Client: My target is the nucleoid-associated protein KQ51_00361 from Mycoplasmatota: MNPSMMKKLQKMQKDMVSAQKELEASIFYGSAGGKMVTVEFTGDKRMQNVAIDPEAIESKEDIEMLQDTIIAAVNDCIKKIDQETESVMSQFTGGGIPGLF

The starting binder is a 124-residue nanobody: QVQLQESGGGLVQPGSSLRLSCAASGFTFGDYHMHWVRQAPGKGPEWVSSISHDGDILNYATSVKGRFSISRDNPSKTLYLQMNSLRPEDSAVYYCAASPDFTGLGEITEYDYRGQGTQVTVSS

Predicted structure:
């Protein structure tokens, strides 16, 4: 491996680590039920906030619907994190050494 | 014709707040990711913050995290930067910028469009 290729590999590995760290610090929103529930996560999949529209809840009979909506909002947000992670990591397979993953 | 016009800059004391606005025209605003970049005299451009086209993914430079908040309003084609607890080192010309691709991951130095900038000066 020539010195120029070695420098490119080292830079790509550094950029990959930096990209993963910044992805984990990014803020992601997910929602469900037409924004009845909105959740906020960091890219390391830690939830920071849950917001529930008080006008969407009329009585305790709505609890099961609310629970389902929360699950959907969380799954929506986790899906976005997974999709962005794949998109970011593809930069290193598309522009770098194949099989690094 | 694409235009990005920043406003809301000014001269303030340390610890103050400012809200920058960026009015966009000439492109489909909701298809573009938006960014704030700043440049102090004698320095290269420094990425500050980014927001995805739908507003669902946000990121900040470590130097501004916890103090600055990025937002957008797609119906009004406007990007915002709320700057709290301003410090002298935040003094710079602030530019908004647009890109069709979003990495969501820190520094972005190549943009399709960039505005003319607004001056922010923080002095004691």
């Amino acid at each position: 491996m020539n010195p120029s290729m070695m420098k490119k590999l080292q830079k790509m590995q550094k950029d990959m680590v930096s990209a993963q760290k910044e992805l984990e610090a990014s803020i992601f929103y997910g929602s469900a039920g037409g924004k009845m529930v909105t959740v906020e996560f960091t890219g390391d999949k830690r939830m920071q906030n849950v917001a529930i529209d008080p006008e969407a809840i009329e009585s305790k009979e709505d609890i099961e619907m609310l629970q389902d909506t929360i699950i959907a909002a969380v799954n929506d947000c986790i899906k976005k994190i997974d999709q962005e992670t794949e998109s970011v990591m593809s930069q290193f397979t598309g522009g770098g050494i194949p099989g690094l993953f | 014709q694409v235009q990005l016009q920043e406003s809301g800059g000014g001269l303030v004391q340390p610890g103050s707040s400012l809200r920058l606005s960026c009015a966009a025209s000439g492109f489909t605003f909701g298809d573009y990711h938006m960014h704030w970049v700043r440049q102090a005299p004698g320095k290269g451009p420094e990425w500050v913050s980014s927001i995805s086209h739908d507003g669902d993914i946000l990121n900040y430079a470590t130097s501004v995290k916890g103090r600055f908040s990025i937002s957008r309003d797609n119906p009004s084609k406007t990007l915002y930067l709320q700057m709290n607890s301003l410090r002298p080192e935040d003094s710079a010309v602030y530019y908004c910028a647009a890109s069709p691709d979003f990495t969501g991951l820190g520094e972005i130095t190549e943009y399709d469009y960039r505005g003319q900038g607004t001056q922010v000066t923080v002095s004691s």

Where do they meet?

Consultant: The site comprises a target strand, Ile27 to Tyr29, the adjoining loop residue Ser26, and helical surfaces bearing Glu22, Lys80 and Glu84. Numbering is sequential along each chain, with no antibody scheme.

In the binder's CDR2 loop, Asp56 and Leu58 form backbone-to-backbone hydrogen bonds with target Tyr29 and Ile27, respectively, and both lean on Tyr29. Asp56 also forms a salt bridge with target Lys80. Binder Ile57 rests against target Phe28 and Glu84, while binder Asn59 touches and hydrogen-bonds to Ser26. In CDR3, the backbone of Gly106 hydrogen-bonds to target Glu22.

All structures and binding effects here are computed, not measured in a laboratory.

Client: Is p.Leu105Phe, in CDR3, harmful or helpful to the complex?

Consultant: Neither; it is predicted to be roughly neutral. Leucine only grazes target Glu22, Leu23, Ser26 and Val88, whereas phenylalanine settles against Glu84. That exchange seems to bring no net benefit, so the starting sequence remains our working design.

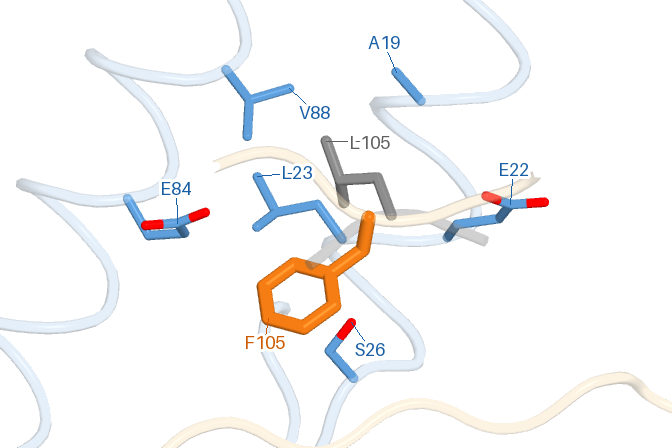
The p.Leu105Phe site, with the old side chain gray, the new one orange, and target residues including Glu22, Glu84 and Val88 blue. Each close-up shows one of several predicted models, with close polar atoms joined by dashes; the text goes by what most predictions agree on, which may be fewer bonds.

Client: What do you predict for complex formation with p.Asp56Trp?

Consultant: It is predicted to be disfavoured. Tryptophan keeps the backbone bond and packing with target Tyr29 and reaches Lys35, but gives up the salt bridge to Lys80. The extra surface apparently cannot replace the charge pairing.

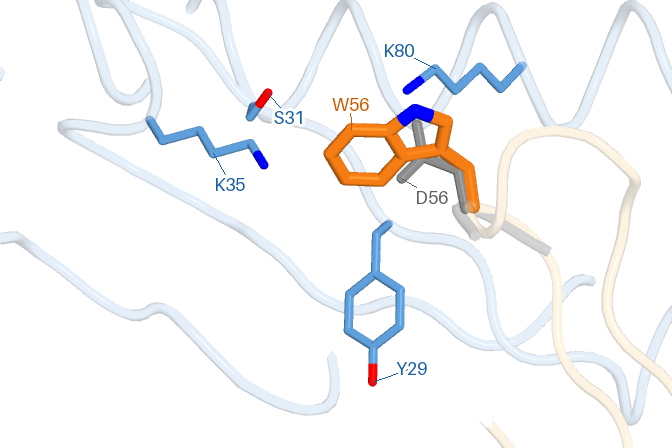
Mutation p.Asp56Trp beside target Tyr29, Lys35 and Lys80.

Client: If you tried p.Leu105Asn, what would you anticipate for binding?

Consultant: A predicted decline. The mutant cannot be placed reliably on the target, so there are no new contacts to interpret. Leucine's light contacts include target Leu23 and Val88, hydrophobic neighbours that may suit a polar amide poorly.

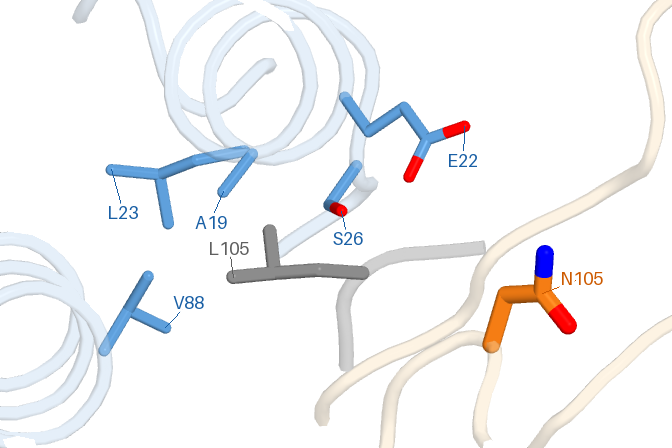
Mutation p.Leu105Asn, overlaid on the earlier pose, near target Glu22, Leu23 and Val88.

Client: Choose a label for p.Asn59Gln: beneficial, detrimental or neutral.

Consultant: Detrimental, and strongly so in the prediction. Asparagine hydrogen-bonds to target Ser26, while the glutamine mutant has no trustworthy bound arrangement. Both carry an amide, so the extra methylene may spoil a close fit.

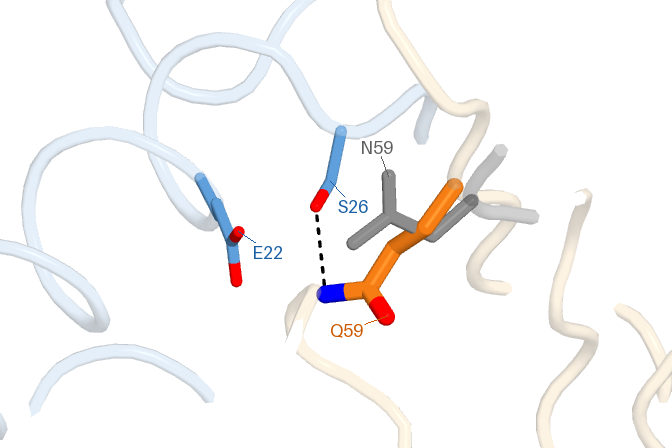
Mutation p.Asn59Gln with target Glu22 and Ser26.

Client: Does the p.Asp56Gln mutant retain less affinity than the working design?

Consultant: Yes, it is expected to retain less. The backbone bond to target Tyr29 survives, but packing on that ring is lost, and the salt bridge to Lys80 becomes a hydrogen bond. A neutral amide is probably a weaker partner for lysine than a carboxylate is.

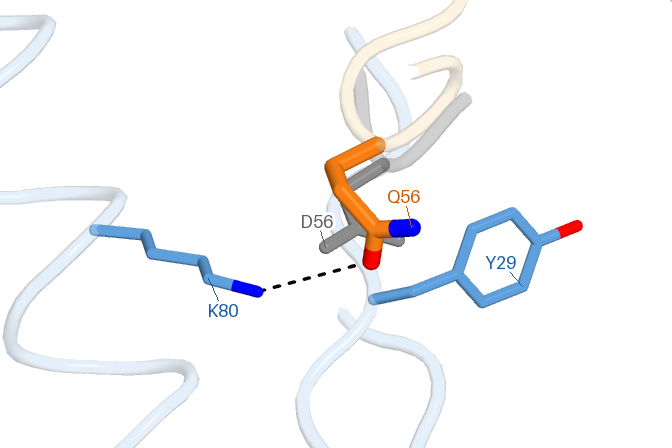
Mutation p.Asp56Gln with target Tyr29 and Lys80.

Client: Does p.His33Arg, in CDR1, help or harm the complex?

Consultant: It is predicted to help. Histidine makes no consistent contact, whereas the longer, positively charged arginine forms a salt bridge with target Glu84, the likely source of the gain. Elsewhere, binder Phe102 comes to rest on target Val88, and binder Asn59 loses its packing against Ser26 but keeps the hydrogen bond. Arg33 joins the working design.

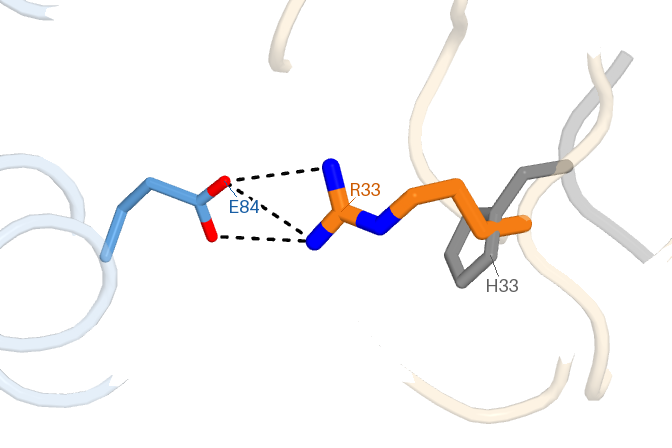
Mutation p.His33Arg with target Glu84.

Client: How should p.Glu107Arg, in CDR3, affect complex formation?

Consultant: Complex formation is predicted to be favoured. Glutamate sits near target Asp15, another negative charge. Arginine only brushes the target here, including the acidic Asp15 and Glu22, so the benefit plausibly comes from relieving repulsion and complementing the local charge. Arg107 is carried forward with Arg33.

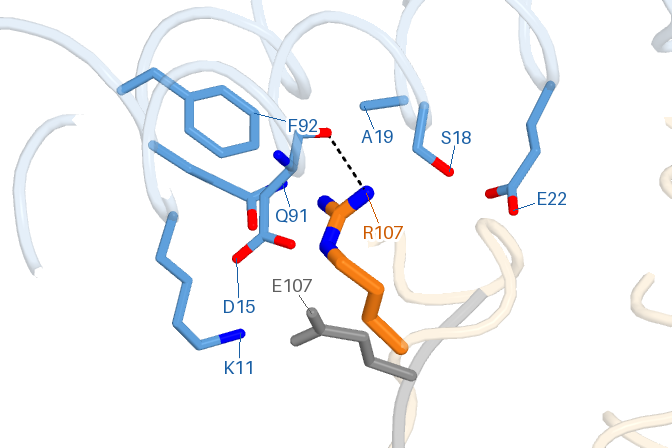
Mutation p.Glu107Arg among target Asp15, Ala19, Glu22 and Gln91.

Client: What would you anticipate from p.Asn59Thr?

Consultant: A steep decline in predicted binding. Threonine lies against target Ser26 without asparagine's hydrogen bond, and binder Lys65, in the framework, loses its bond to the backbone of target Ala25. Together with the glutamine result, this suggests that the position needs asparagine's particular reach and geometry.

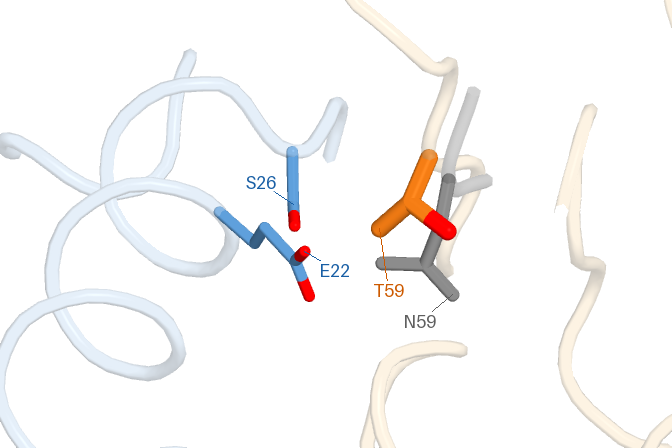
Mutation p.Asn59Thr with target Glu22 and Ser26.

Client: Would you call p.Leu58Ile beneficial, detrimental or neutral?

Consultant: Detrimental, as modelled. In the working design, leucine nestles against target Ile27 and Tyr29. Isoleucine keeps the backbone bond and packing with Ile27 but loses Tyr29. Moving the branch nearer the backbone seems to leave that ring uncovered.

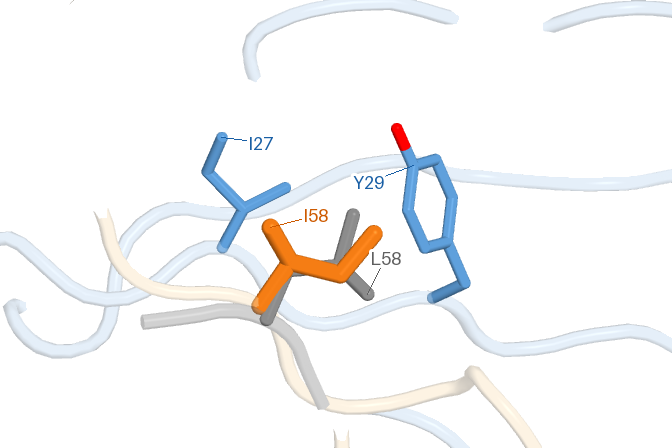
Mutation p.Leu58Ile beside target Ile27 and Tyr29.

Client: Does p.Ile57Leu leave less affinity than the working design has?

Consultant: Yes, far less is predicted. Isoleucine fits against target Phe28 and Glu84, but the leucine mutant's placement is too uncertain to describe. Since these side chains are isomers, I infer that shape matters here beyond hydrophobicity.

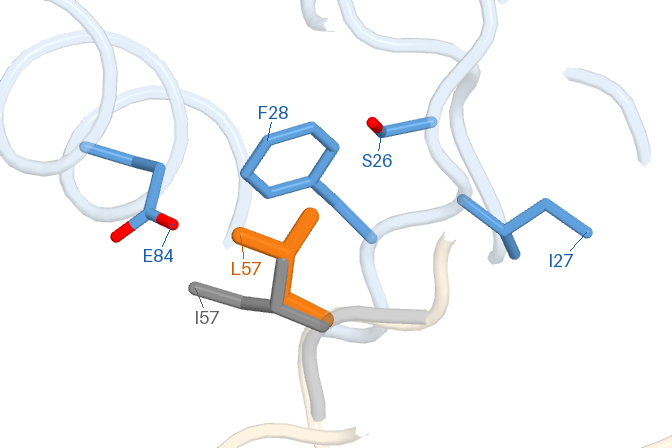
Mutation p.Ile57Leu, overlaid on the earlier pose, near target Phe28 and Glu84.

Client: Is p.Asp56Gly harmful or helpful?

Consultant: Very harmful, by the prediction. Only the backbone bond to target Tyr29 remains; the packing against Tyr29 and Lys80 disappears along with the salt bridge. Glycine may also loosen the loop. Like tryptophan and glutamine, it lacks the negative charge this position appears to need.

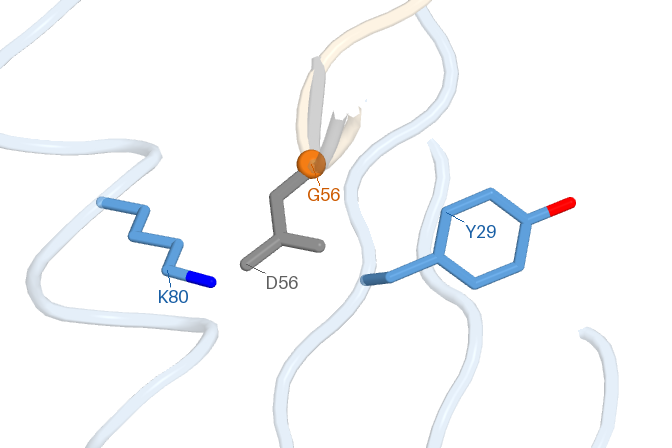
Mutation p.Asp56Gly with target Tyr29 and Lys80.

Client: Predict the effect of p.Thr109Val, in CDR3, on complex formation.

Consultant: It is predicted to be favoured. Threonine has no lasting contact with the target, and valine, which replaces a hydroxyl with a methyl, just skims Gln91. Binder Lys65 meanwhile trades its hydrogen bond to target Ala25 for packing. These small changes do not clearly explain the gain, but Val109 enters the working design.

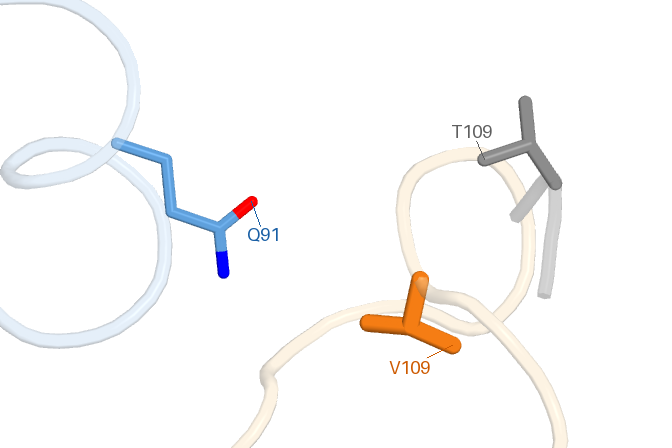
Mutation p.Thr109Val near target Gln91, with the earlier binder overlaid on the mutant's pose.

Client: If you tried p.Leu58Thr, what would you expect?

Consultant: A large drop in computed binding. No dependable pose emerges to compare with leucine's contacts on target Ile27 and Tyr29. Threonine branches near the backbone, as isoleucine does, and is also smaller and more polar, which could explain the heavier penalty.

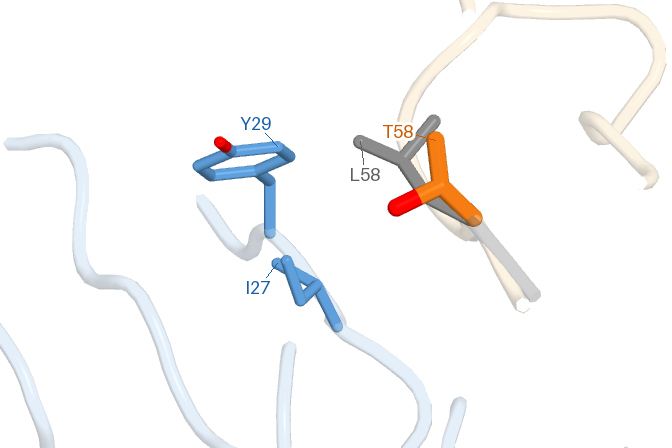
Mutation p.Leu58Thr, overlaid on the earlier pose, beside target Ile27 and Tyr29.

Client: Which label fits p.Ile57Met: beneficial, detrimental or neutral?

Consultant: Detrimental, by a wide predicted margin. Methionine still meets target Phe28 but exchanges Glu84 for Ser26. Binder Leu58 and Lys65 lose their packing on target Ile27 and Ala25, although binder Asn59 and Leu105 gain some on Ser26 and Leu23. As with leucine at this position, the missing ingredient may be isoleucine's compact, beta-branched shape.

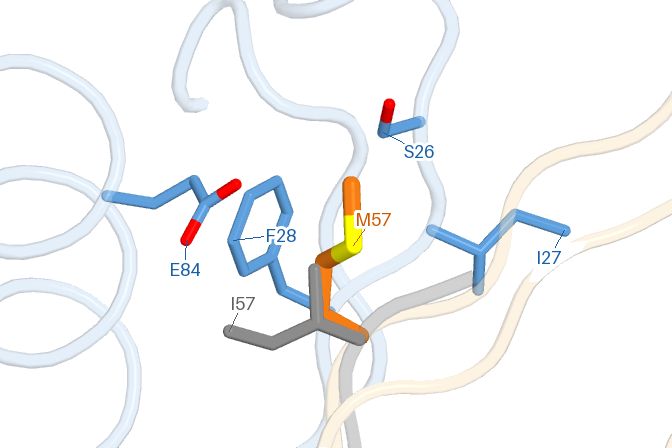
Mutation p.Ile57Met among target Ser26, Phe28 and Glu84.

Client: Does p.Gly104Tyr, in CDR3, give less affinity than the working design?

Consultant: Yes, predicted affinity is lower. Glycine lightly touches target Glu84, Ser87, Val88 and Gln91. Tyrosine lies against target Ala19 and Phe92, hydrogen-bonds to the backbone of Asp15, and bonds to Gln91 through its own backbone. However, the binder shifts, and its Lys65 returns from packing on target Ala25 to hydrogen bonding. Making room for the ring may cost more than the new contacts repay.

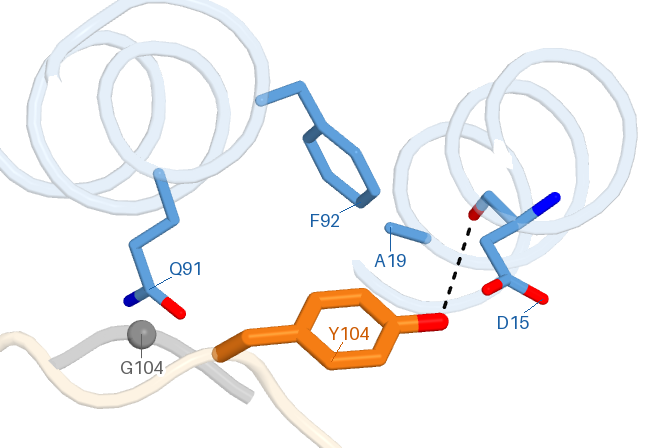
Mutation p.Gly104Tyr near target Asp15, Ala19, Gln91 and Phe92, with the earlier binder overlaid on the mutant's pose.

Client: Would p.Ile108Thr, in the same loop, help or harm the complex?

Consultant: It is expected to harm it. Isoleucine presses against target Gln91 and Phe92, while threonine holds no stable contact. Binder Lys65 again switches to a hydrogen bond with target Ala25, but the lost hydrophobic contact at position 108 is the likelier cause.

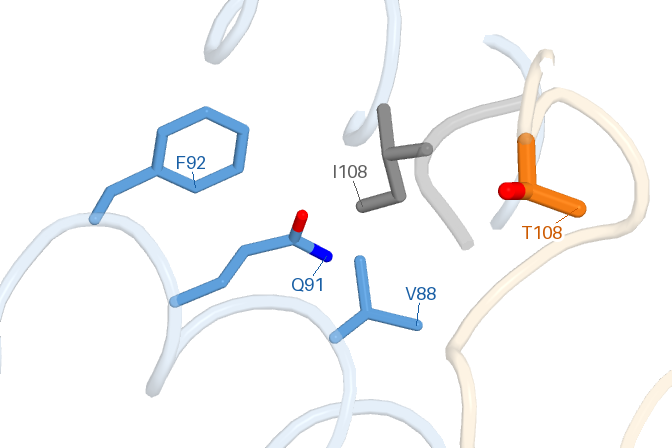
Mutation p.Ile108Thr beside target Val88, Gln91 and Phe92.

Client: What is the prediction for complex formation with p.Leu105Asp?

Consultant: It is predicted to be disfavoured. In the current working design, leucine sits against target Ala19 and Val88; aspartate instead puts a negative charge near Glu22. Binder Lys65 gains a bond to the backbone of target Ala25, and binder Arg107 gains packing on Ala19, apparently without compensating. With phenylalanine tolerated and asparagine penalised, position 105 seems to prefer a hydrophobic residue.

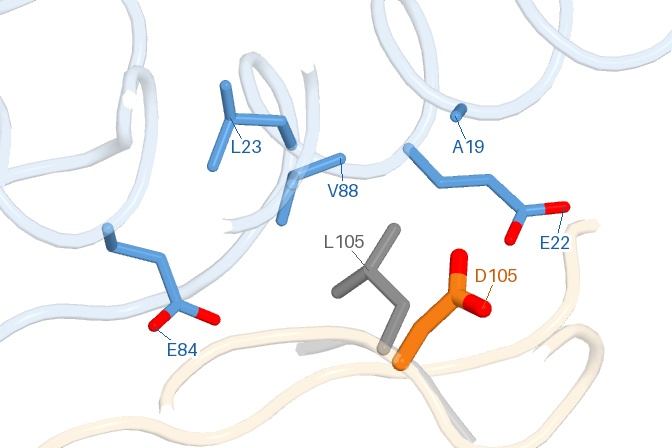
Mutation p.Leu105Asp among target Ala19, Glu22 and Val88.

Client: Which design ranks highest overall?

Consultant: The one combining p.His33Arg, p.Glu107Arg and p.Thr109Val. Its predicted binding is far better than the starting design's, though the modelled interface is only moderately certain.

Its sequence is: QVQLQESGGGLVQPGSSLRLSCAASGFTFGDYRMHWVRQAPGKGPEWVSSISHDGDILNYATSVKGRFSISRDNPSKTLYLQMNSLRPEDSAVYYCAASPDFTGLGRIVEYDYRGQGTQVTVSS

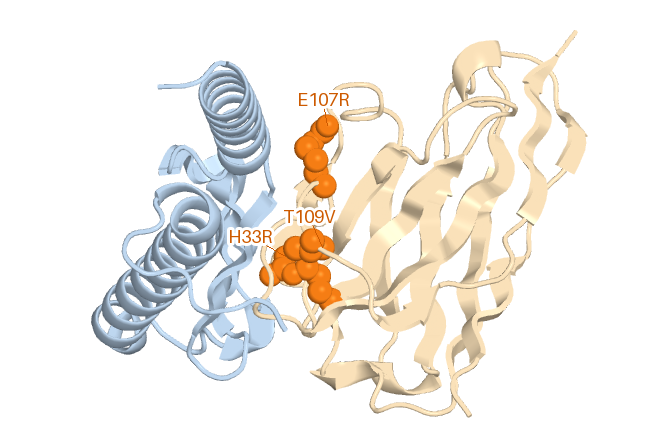
The whole final complex, with the target pale blue, the binder pale orange, and side chains that differ from the start as orange spheres.

Client: So what does this target want from a binder?

Consultant: The predictions favour a CDR2 that pairs its backbone with the target strand and presents closely fitted side chains. That means acidic Asp56 for target Lys80, beta-branched Ile57 against Phe28 and Glu84, Leu58 spanning Ile27 and Tyr29, and the short amide of Asn59 for Ser26.

On the target helices, they favour positive charge facing the acids: in the final model, binder Arg33 and Arg107 form salt bridges with target Glu84 and Glu22. They also favour hydrophobic side chains in CDR3, with Leu105 on target Ala19 and Val88, and Ile108 on target Gln91 and Phe92. Valine is preferred to threonine at binder position 109, for unclear reasons.

In the binder, the predictions argue against removing the charge at 56, adding a bulky ring at 104, placing polar residues at 105 or 108, and putting acids at 105 or 107. At positions 57 to 59, even conservative substitutions are predicted to weaken binding.